Student: The target is the ribonuclease P protein component from a Chloroflexota bacterium: MNKQKKLLKTTDFNDVRKRGRSWSDRNLILVVAKRESFNSNEHTRIGFIVSKKIGNAVVRNKCKRRLRELLSKIEIAYGFDVVFICRKSMVASRYEEIQFSVISLLSRAQLIKSMATNVD

The starting nanobody, numbered sequentially, is: QVKLQQSGGGLVQPGGSLRLSCAASESIFRKSWFGWYRQAPGNQRELVATISSKGRAYYADSVKGRFTISRDNAKNTVYLQMNNLEPGDTAVYYCNLISLSESRGARQYWGQGTQVTVSS

The predicted pose of the binder on its target:
């Protein structure tokens, strides 16, 4: 389990969408807001929105599962609330296309955790 | 260990062109995504362009049509061709590598930076 990520409650989605900044491509919309915790912003919370217009429950659950799997492989900066909104074109997209969208959007939002560069 | 070696940059008049280079070791080059970021004094670092391991590119709106990111797998080098430069393009430019790991999360690493100055 990625220690940097917790599930964002659905009751918080509208708040994040109101306060956040967004980036999009053909597959996804990414909304990011800083968490307002006084004591700590250690964990980033992640939520997924897949509209019923995207498809039936099987299709929608598959979209969420693919996104969760991709995100489990990415180290994300601490202290944010992040919502991924699935767009219709994602349903037919190949894994590599969705990976491109996820990494590209996270890079544009500067959410991928930075590591020191070794010279050796 | 990740090694990124940047070259290129310098002083150029408005309307001029420069090409930046970023070399990485052969062992990580093919599987990595690359990007160029820039940072002007007093500003936050911003994304300029990215290129996936398979050559798919994204460009910030401010440079679209003027800048081109490319990769040369034979030389293990990524390039940023910058045309029609404007004074607002003045910044330190950083090469960025995103490594993809089957067992670890994706992480990003930074080059040393190179100054680009566009001055009339």
């Amino acid at each position: 389990m990625n220690k940097q990520k917790k599930l964002l409650k659905t009751t918080d989605f509208n708040d994040v969408r109101k306060r956040g900044r967004s980036w999009s491509d053909r597959n996804l919309i990414l909304v990011v807001a800083k968490r307002e915790s006084f004591n700590s912003n250690e964990h980033t919370r992640i939520g997924f929105i897949v509209s019923k217009k995207i498809g039936n429950a099987v299709v929608r659950n598959k979209c969420k599962r693919r996104l969760r799997e991709l995100l489990s492989k990415i180290e994300i900066a601490y202290g944010f609330d992040v919502v991924f909104i699935c767009r219709k074109s994602m349903v037919a997209s190949r894994y590599e296309e969705i990976q491109f969208s996820v990494i590209s959007l996270l890079s544009r939002a500067q959410l991928i955790k930075s590591m020191a560069t070794n010279v050796d | 260990q990740v090694k990124l070696q940047q070259s290129g940059g310098g002083l150029v008049q408005p309307g001029g062109s420069l090409r930046l280079s970023c070399a990485a070791s052969e062992s990580i080059f093919r599987k990595s995504w690359f990007g160029w970021y820039r940072q002007a004094p007093g500003n936050q670092r911003e994304l300029v362009a990215t290129i996936s391991s398979k050559g798919r590119a994204y460009y910030a709106d401010s440079v679209k049509g003027r800048f081109t990111i490319s990769r040369d797998n034979a030389k293990n080098t990524v390039y940023l061709q910058m045309n029609n430069l404007e004074p607002g393009d003045t910044a330190v430019y950083y090469c960025n590598l995103i490594s993809l790991s089957e067992s670890r999360g994706a992480r990003q690493y930074w080059g040393q930076g190179t100054q680009v100055t566009v001055s009339s």

Tutor: All structures and binding effects here are predicted, not measured.

Student: How would Arg104Tyr change the binder's engagement with the target?

Tutor: It weakens predicted engagement. This CDR3 arginine has no stable contact, and tyrosine only grazes target Lys73 and Glu75, so the contacts don't explain the loss.

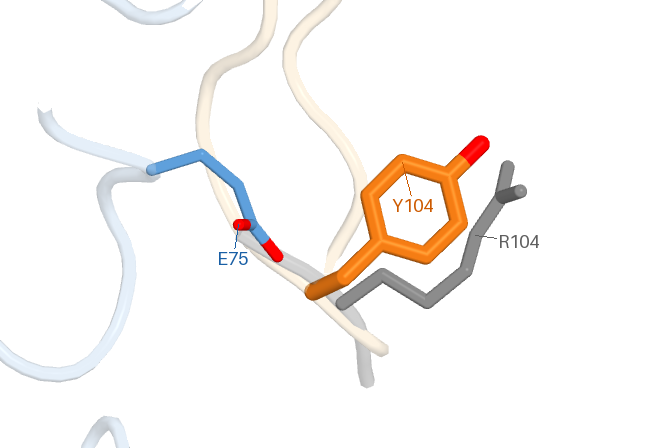
Arg104Tyr near target Glu75, with the old side chain gray, the new one orange and target residues blue. Dashes in these pictures mark polar contacts in a single prediction; the description keeps to bonds found in a majority of the models.

Student: Is binding gained or reduced with Trp33Ala?

Tutor: Reduced, in the prediction. This CDR1 tryptophan lies against target Phe100 and Ile103, while alanine reaches only Phe100. Binder Tyr58 also loses its hydrogen bond to target Arg108, so rearrangement nearby may contribute.

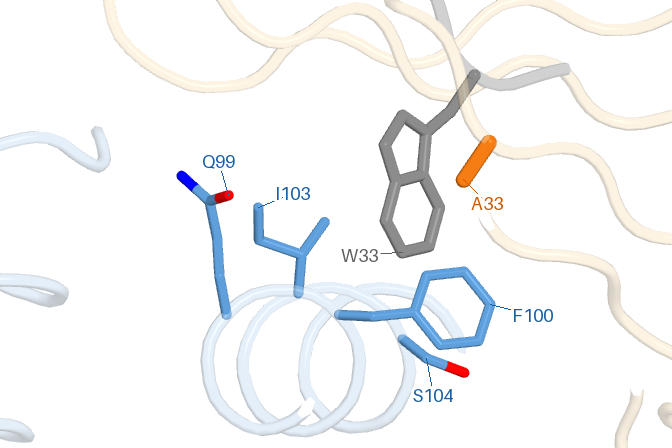
Trp33Ala with target Gln99, Phe100, Ile103 and Ser104.

Student: Do Ser52Leu, Gly105Gln and Arg107Ser together improve recognition?

Tutor: No, predicted recognition worsens. Leucine in CDR2 adds contacts with target Glu96 and Glu97, and glutamine in CDR3 meets target Glu75. But serine gives up arginine's salt bridge to Glu75 and its contact with target Met115, and the binder shifts. No mutation can be singled out.

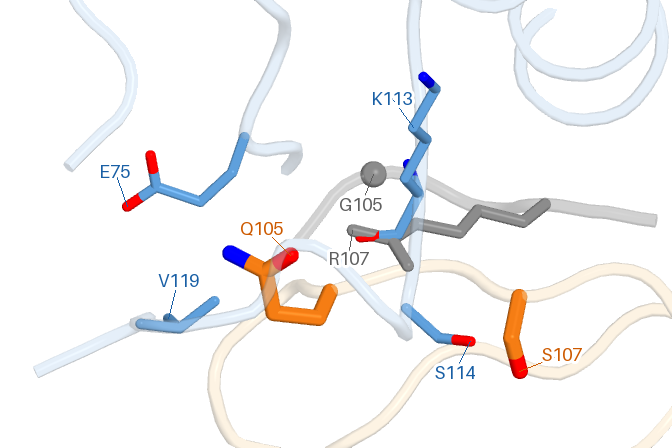
Arg107Ser and Gly105Gln with target Glu75, Lys113 and Ser114, the old binder laid onto the new pose.

Student: Where does Arg56Asp stand relative to the best design so far?

Tutor: Behind it in predicted binding. Both side chains at this CDR2 position touch target Phe100. Aspartate removes a like-charge pairing with target Arg26, but another appears between binder Lys54 and target Arg94. A short carboxylate may also make a poor partner for an aromatic ring.

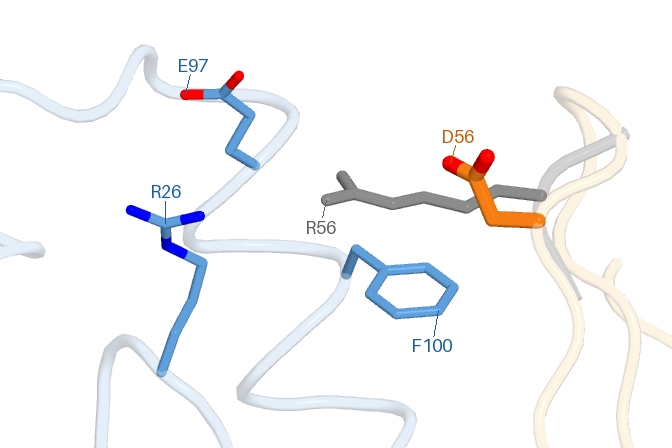
Arg56Asp with target Arg26, Glu97 and Phe100.

Student: Will the target be bound less tightly after Tyr109Leu?

Tutor: No, about equally tightly, by prediction. Leucine keeps this CDR3 position's contact with target Met115, suggesting the ring is dispensable, although binder Gln108 loses a hydrogen bond to target Ser114. Tyrosine stays.

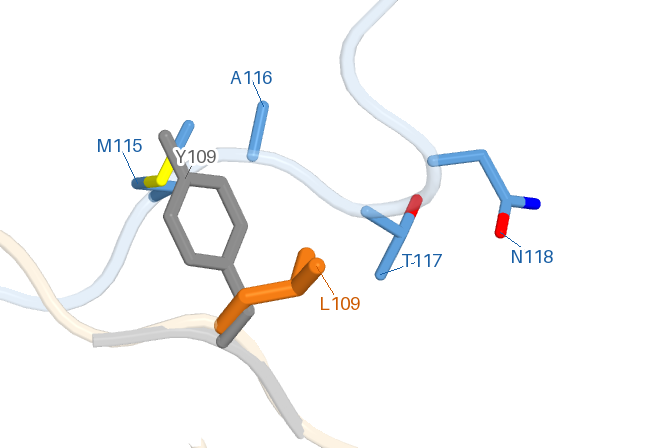
Tyr109Leu with target Met115 through Asn118.

Student: What is the impact of Arg56Pro with Gln108Phe on binding strength?

Tutor: Predicted strength drops sharply, and the mutant cannot be placed reliably. Binder Gln108 normally fits against target Ile112 to Met115, hydrogen bonding through both backbone and side chain. Phenylalanine cannot make those side-chain bonds, and proline may distort CDR2 beside target Phe100. Either could be responsible.

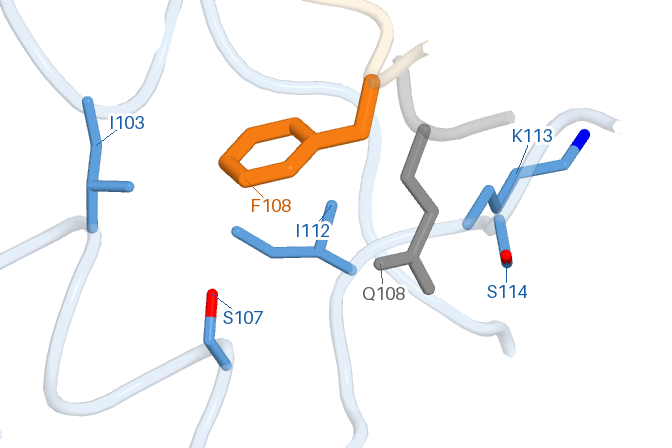
Gln108Phe with target Ile112, Lys113 and Ser114.

Student: How would Tyr58Arg, Gly105Lys and Gln108Tyr change engagement?

Tutor: They greatly weaken predicted engagement, leaving no trustworthy pose. Binder Tyr58, in CDR2, normally hydrogen bonds to target Arg108, which an arginine might repel. Lysine adds positive charge near target Lys73, and the glutamine's bonding network is again at risk.

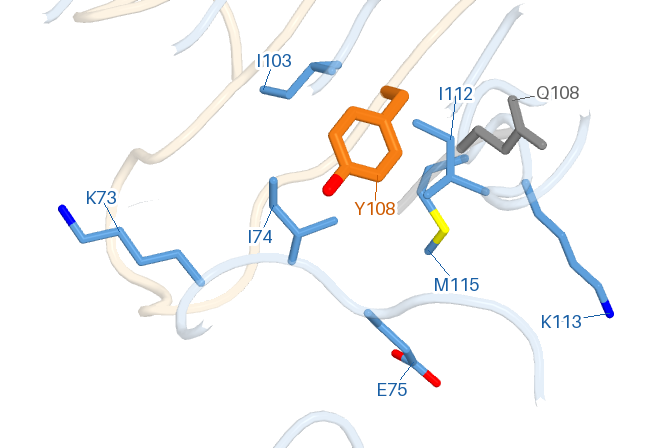
Gln108Tyr with target Ile103, Ile112, Lys113 and Met115.

Student: Is binding gained or reduced with Ile98Phe?

Tutor: Greatly reduced in the model, which finds no convincing arrangement. This CDR3 isoleucine rests against target Ile112. Phenylalanine is also hydrophobic, so size or shape is the likelier problem.

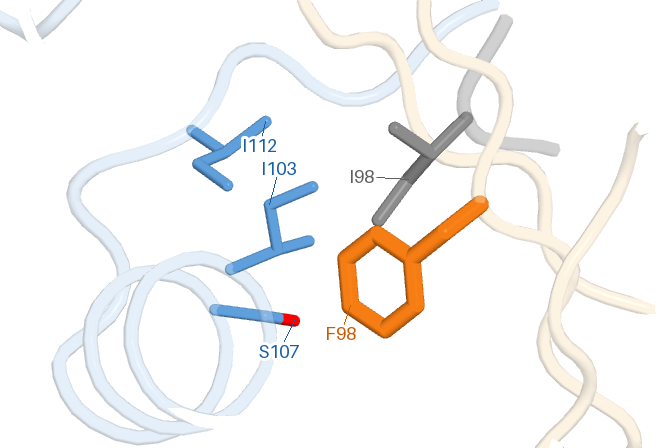
Ile98Phe with target Ile103, Ser107 and Ile112.

Student: Do Leu100Ile, Arg104Leu and Gly105Glu improve recognition?

Tutor: No, predicted recognition is far worse, with no dependable pose. The original CDR3 residues touch the target lightly at most, so lost contacts explain little. Glutamate near target Glu75 might be repelled, or the loop might change shape.

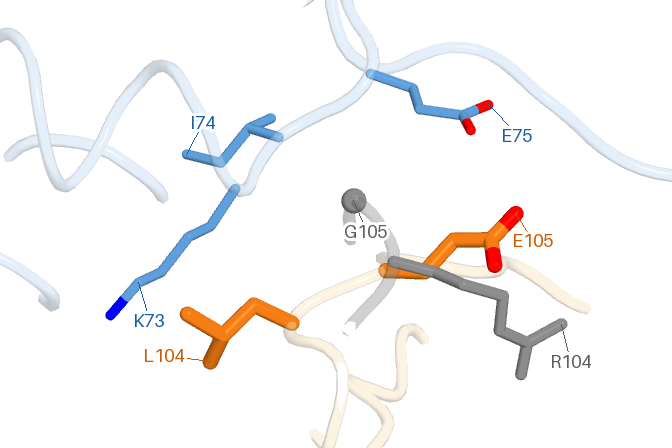
Gly105Glu and Arg104Leu with target Lys73, Ile74 and Glu75, the mutant laid onto the earlier pose.

Student: Where does Gly55Arg stand relative to the best design so far?

Tutor: Ahead in predicted binding, so it is carried forward. Neither residue at this CDR2 position makes a lasting target contact, which leaves the gain unexplained.

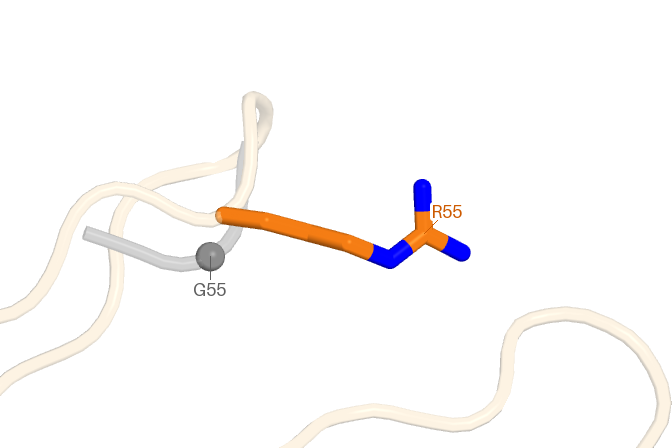
Gly55Arg, with no target residue close enough to draw.

Student: Will the target be bound less tightly after Ala57Thr, Gly105Leu and Arg107Met?

Tutor: No, more tightly, according to the prediction, and all three are kept. Threonine in CDR2 skims target Phe100, as alanine did. Leucine settles against target Lys73 and Glu75, which glycine only brushed. Methionine retains target Glu75 and Met115 and adds Lys113. Nonpolar side chains plausibly suit the carbon stems of these charged residues, though the credit cannot be divided.

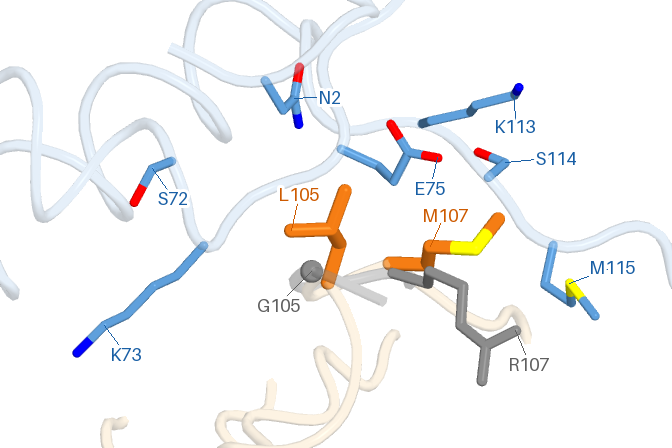
Arg107Met and Gly105Leu with target Lys73, Glu75, Lys113 and Met115.

Student: What is the impact of Lys54Gln with Ile98Met?

Tutor: Predicted binding strength falls steeply. Glutamine removes the salt bridge that Lys54, in CDR2, now forms with target Glu96. Methionine presses closer to target Ile103 and Ile112, but binder Ala106 loses its contact with target Ile74 and its backbone bond to Glu75. Both mutations may contribute.

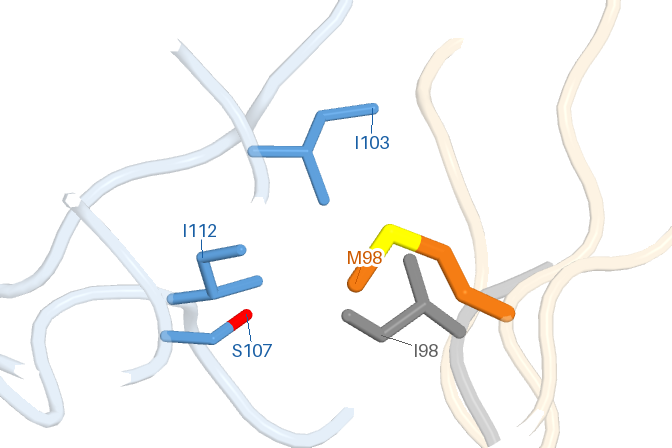
Ile98Met with target Ile103, Ser107 and Ile112.

Student: How would Arg56Leu with Tyr58Trp change engagement?

Tutor: The pair strengthens predicted engagement and is carried forward. Both positions still touch target Phe100, now joined by binder Thr50. Tryptophan stays against target Arg108, though without tyrosine's hydrogen bond. A more hydrophobic surround for Phe100 probably helps, but neither mutation is tested alone.

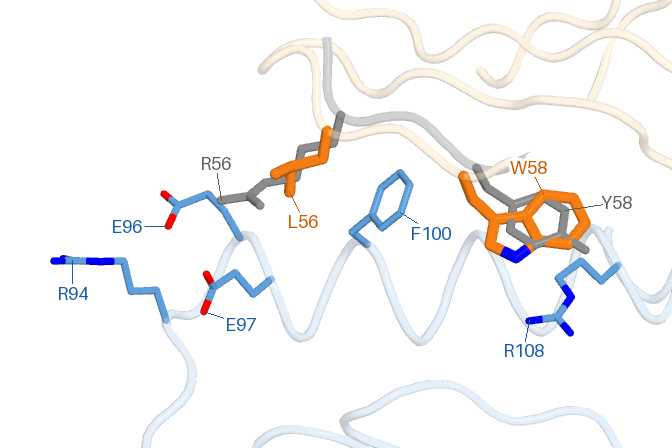
Arg56Leu and Tyr58Trp with target Glu97, Phe100 and Arg108.

Student: Is binding gained or reduced with Glu102Pro?

Tutor: Neither; predicted binding is essentially unchanged. This CDR3 position has no persistent target contact either way, and glutamate stays.

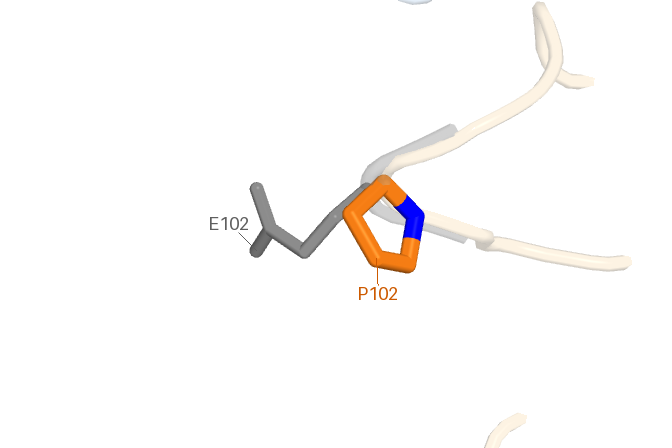
Glu102Pro, with no target residue within drawing range.

Student: Does Ile98Tyr improve recognition?

Tutor: No, predicted recognition worsens greatly. Tyrosine makes fuller contact with target Ile103 and Ile112, but the binder shifts, Leu105 leaves target Lys73, and Ala106 again loses target Ile74 and Glu75. Taken with phenylalanine and methionine, this suggests that longer side chains here disturb the seating of CDR3.

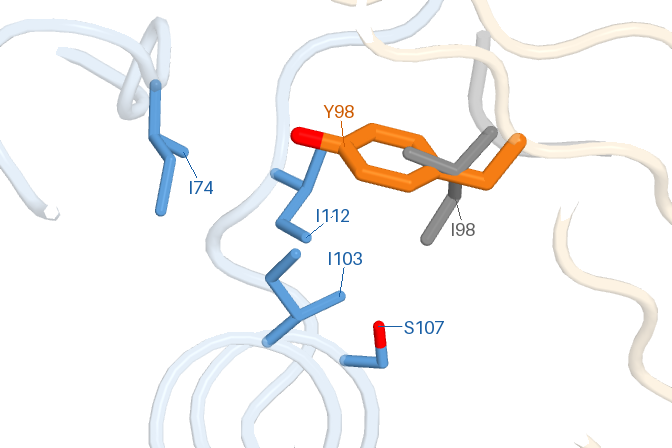
Ile98Tyr with target Ile74, Ile103, Ser107 and Ile112.

Student: Where does the mutant with Trp58Leu, Met107Arg and Gln108Leu stand?

Tutor: Far behind the best design so far in predicted binding. Leucine at 58 keeps target Phe100 but loses Arg108, and arginine retains only target Met115. Leucine at 108 loses the hydrogen bonds to target Ile112, Lys113 and Ser114. Contacts thin at all three positions, so the blame cannot be assigned.

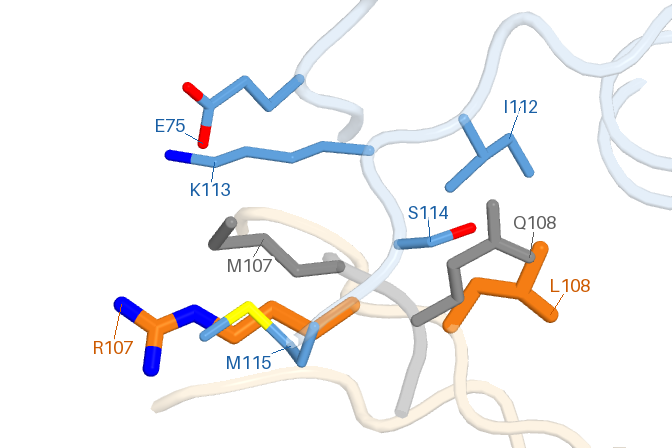
Gln108Leu and Met107Arg with target Glu75 and Ile112 through Met115.

Student: Will the target be bound less tightly after Leu56Gln, Trp58Lys and Leu105Tyr?

Tutor: Yes, much less tightly, the model predicts, and the pose becomes uncertain. Polar residues replace two hydrophobic neighbors of target Phe100, and lysine may repel target Arg108. Tyrosine might also crowd leucine's place against target Asn2, Lys73 and Glu75.

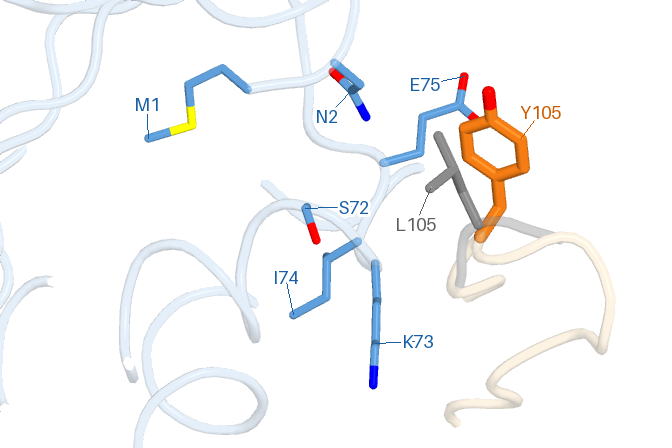
Leu105Tyr with target Asn2, Lys73, Ile74 and Glu75.

Student: What is the impact of Trp33Asp?

Tutor: Predicted binding strength is about the same, and tryptophan stays. It covers target Gln99, Phe100 and Ile103, whereas aspartate just brushes the latter two, and binder Leu56 gains contact with target Glu97. Alanine hurt in the starting design, so perhaps the altered CDR2 makes the ring less necessary, but the contacts don't settle it.

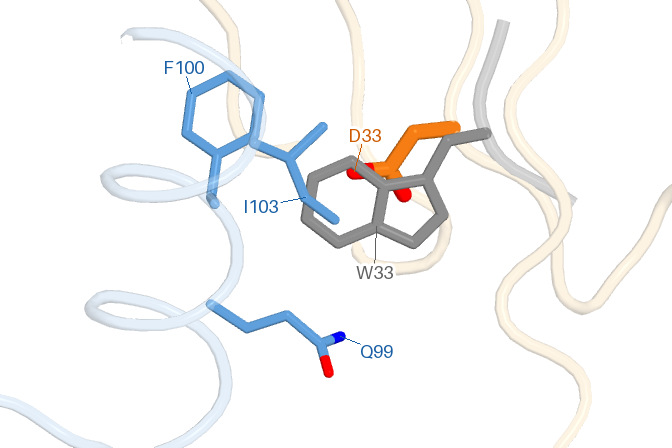
Trp33Asp with target Gln99, Phe100 and Ile103.

Student: Which design is best overall?

Tutor: The one carrying Gly55Arg, Arg56Leu, Ala57Thr, Tyr58Trp, Gly105Leu and Arg107Met. Its predicted binding is far better than the starting design's, and its interface is modelled with confidence: QVKLQQSGGGLVQPGGSLRLSCAASESIFRKSWFGWYRQAPGNQRELVATISSKRLTWYADSVKGRFTISRDNAKNTVYLQMNNLEPGDTAVYYCNLISLSESRLAMQYWGQGTQVTVSS

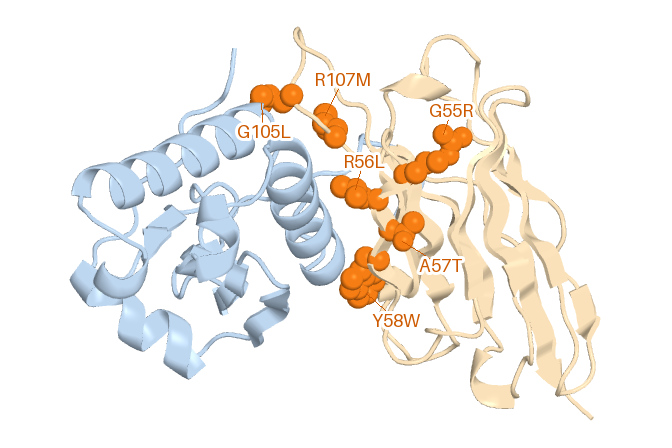
The final complex, with the target pale blue, the binder pale orange and the changed side chains as orange spheres.

Student: What does this target want from a binder?

Tutor: The predictions favor hydrophobic cover for target Phe100, using leucine at binder 56 and tryptophan at 58, which also meets target Arg108. Binder Trp33 adds to that patch but appears replaceable in the final design.

In CDR3, they favor leucine at 105 and methionine at 107 against target Lys73, Glu75, Lys113 and Met115, with the backbone of binder Ala106 bonded to target Lys73 and Glu75. Binder Gln108 supplies hydrogen bonds along target Ile112 to Met115. Every mutant replacing it fares far worse, though each carries other mutations too. Binder 102 and 109 tolerate the substitutions tried.

The predictions argue against lengthening or enlarging binder Ile98 and against aspartate at 56. More tentatively, they disfavor positive charge at 58 and removing the salt bridge from binder Lys54 to target Glu96.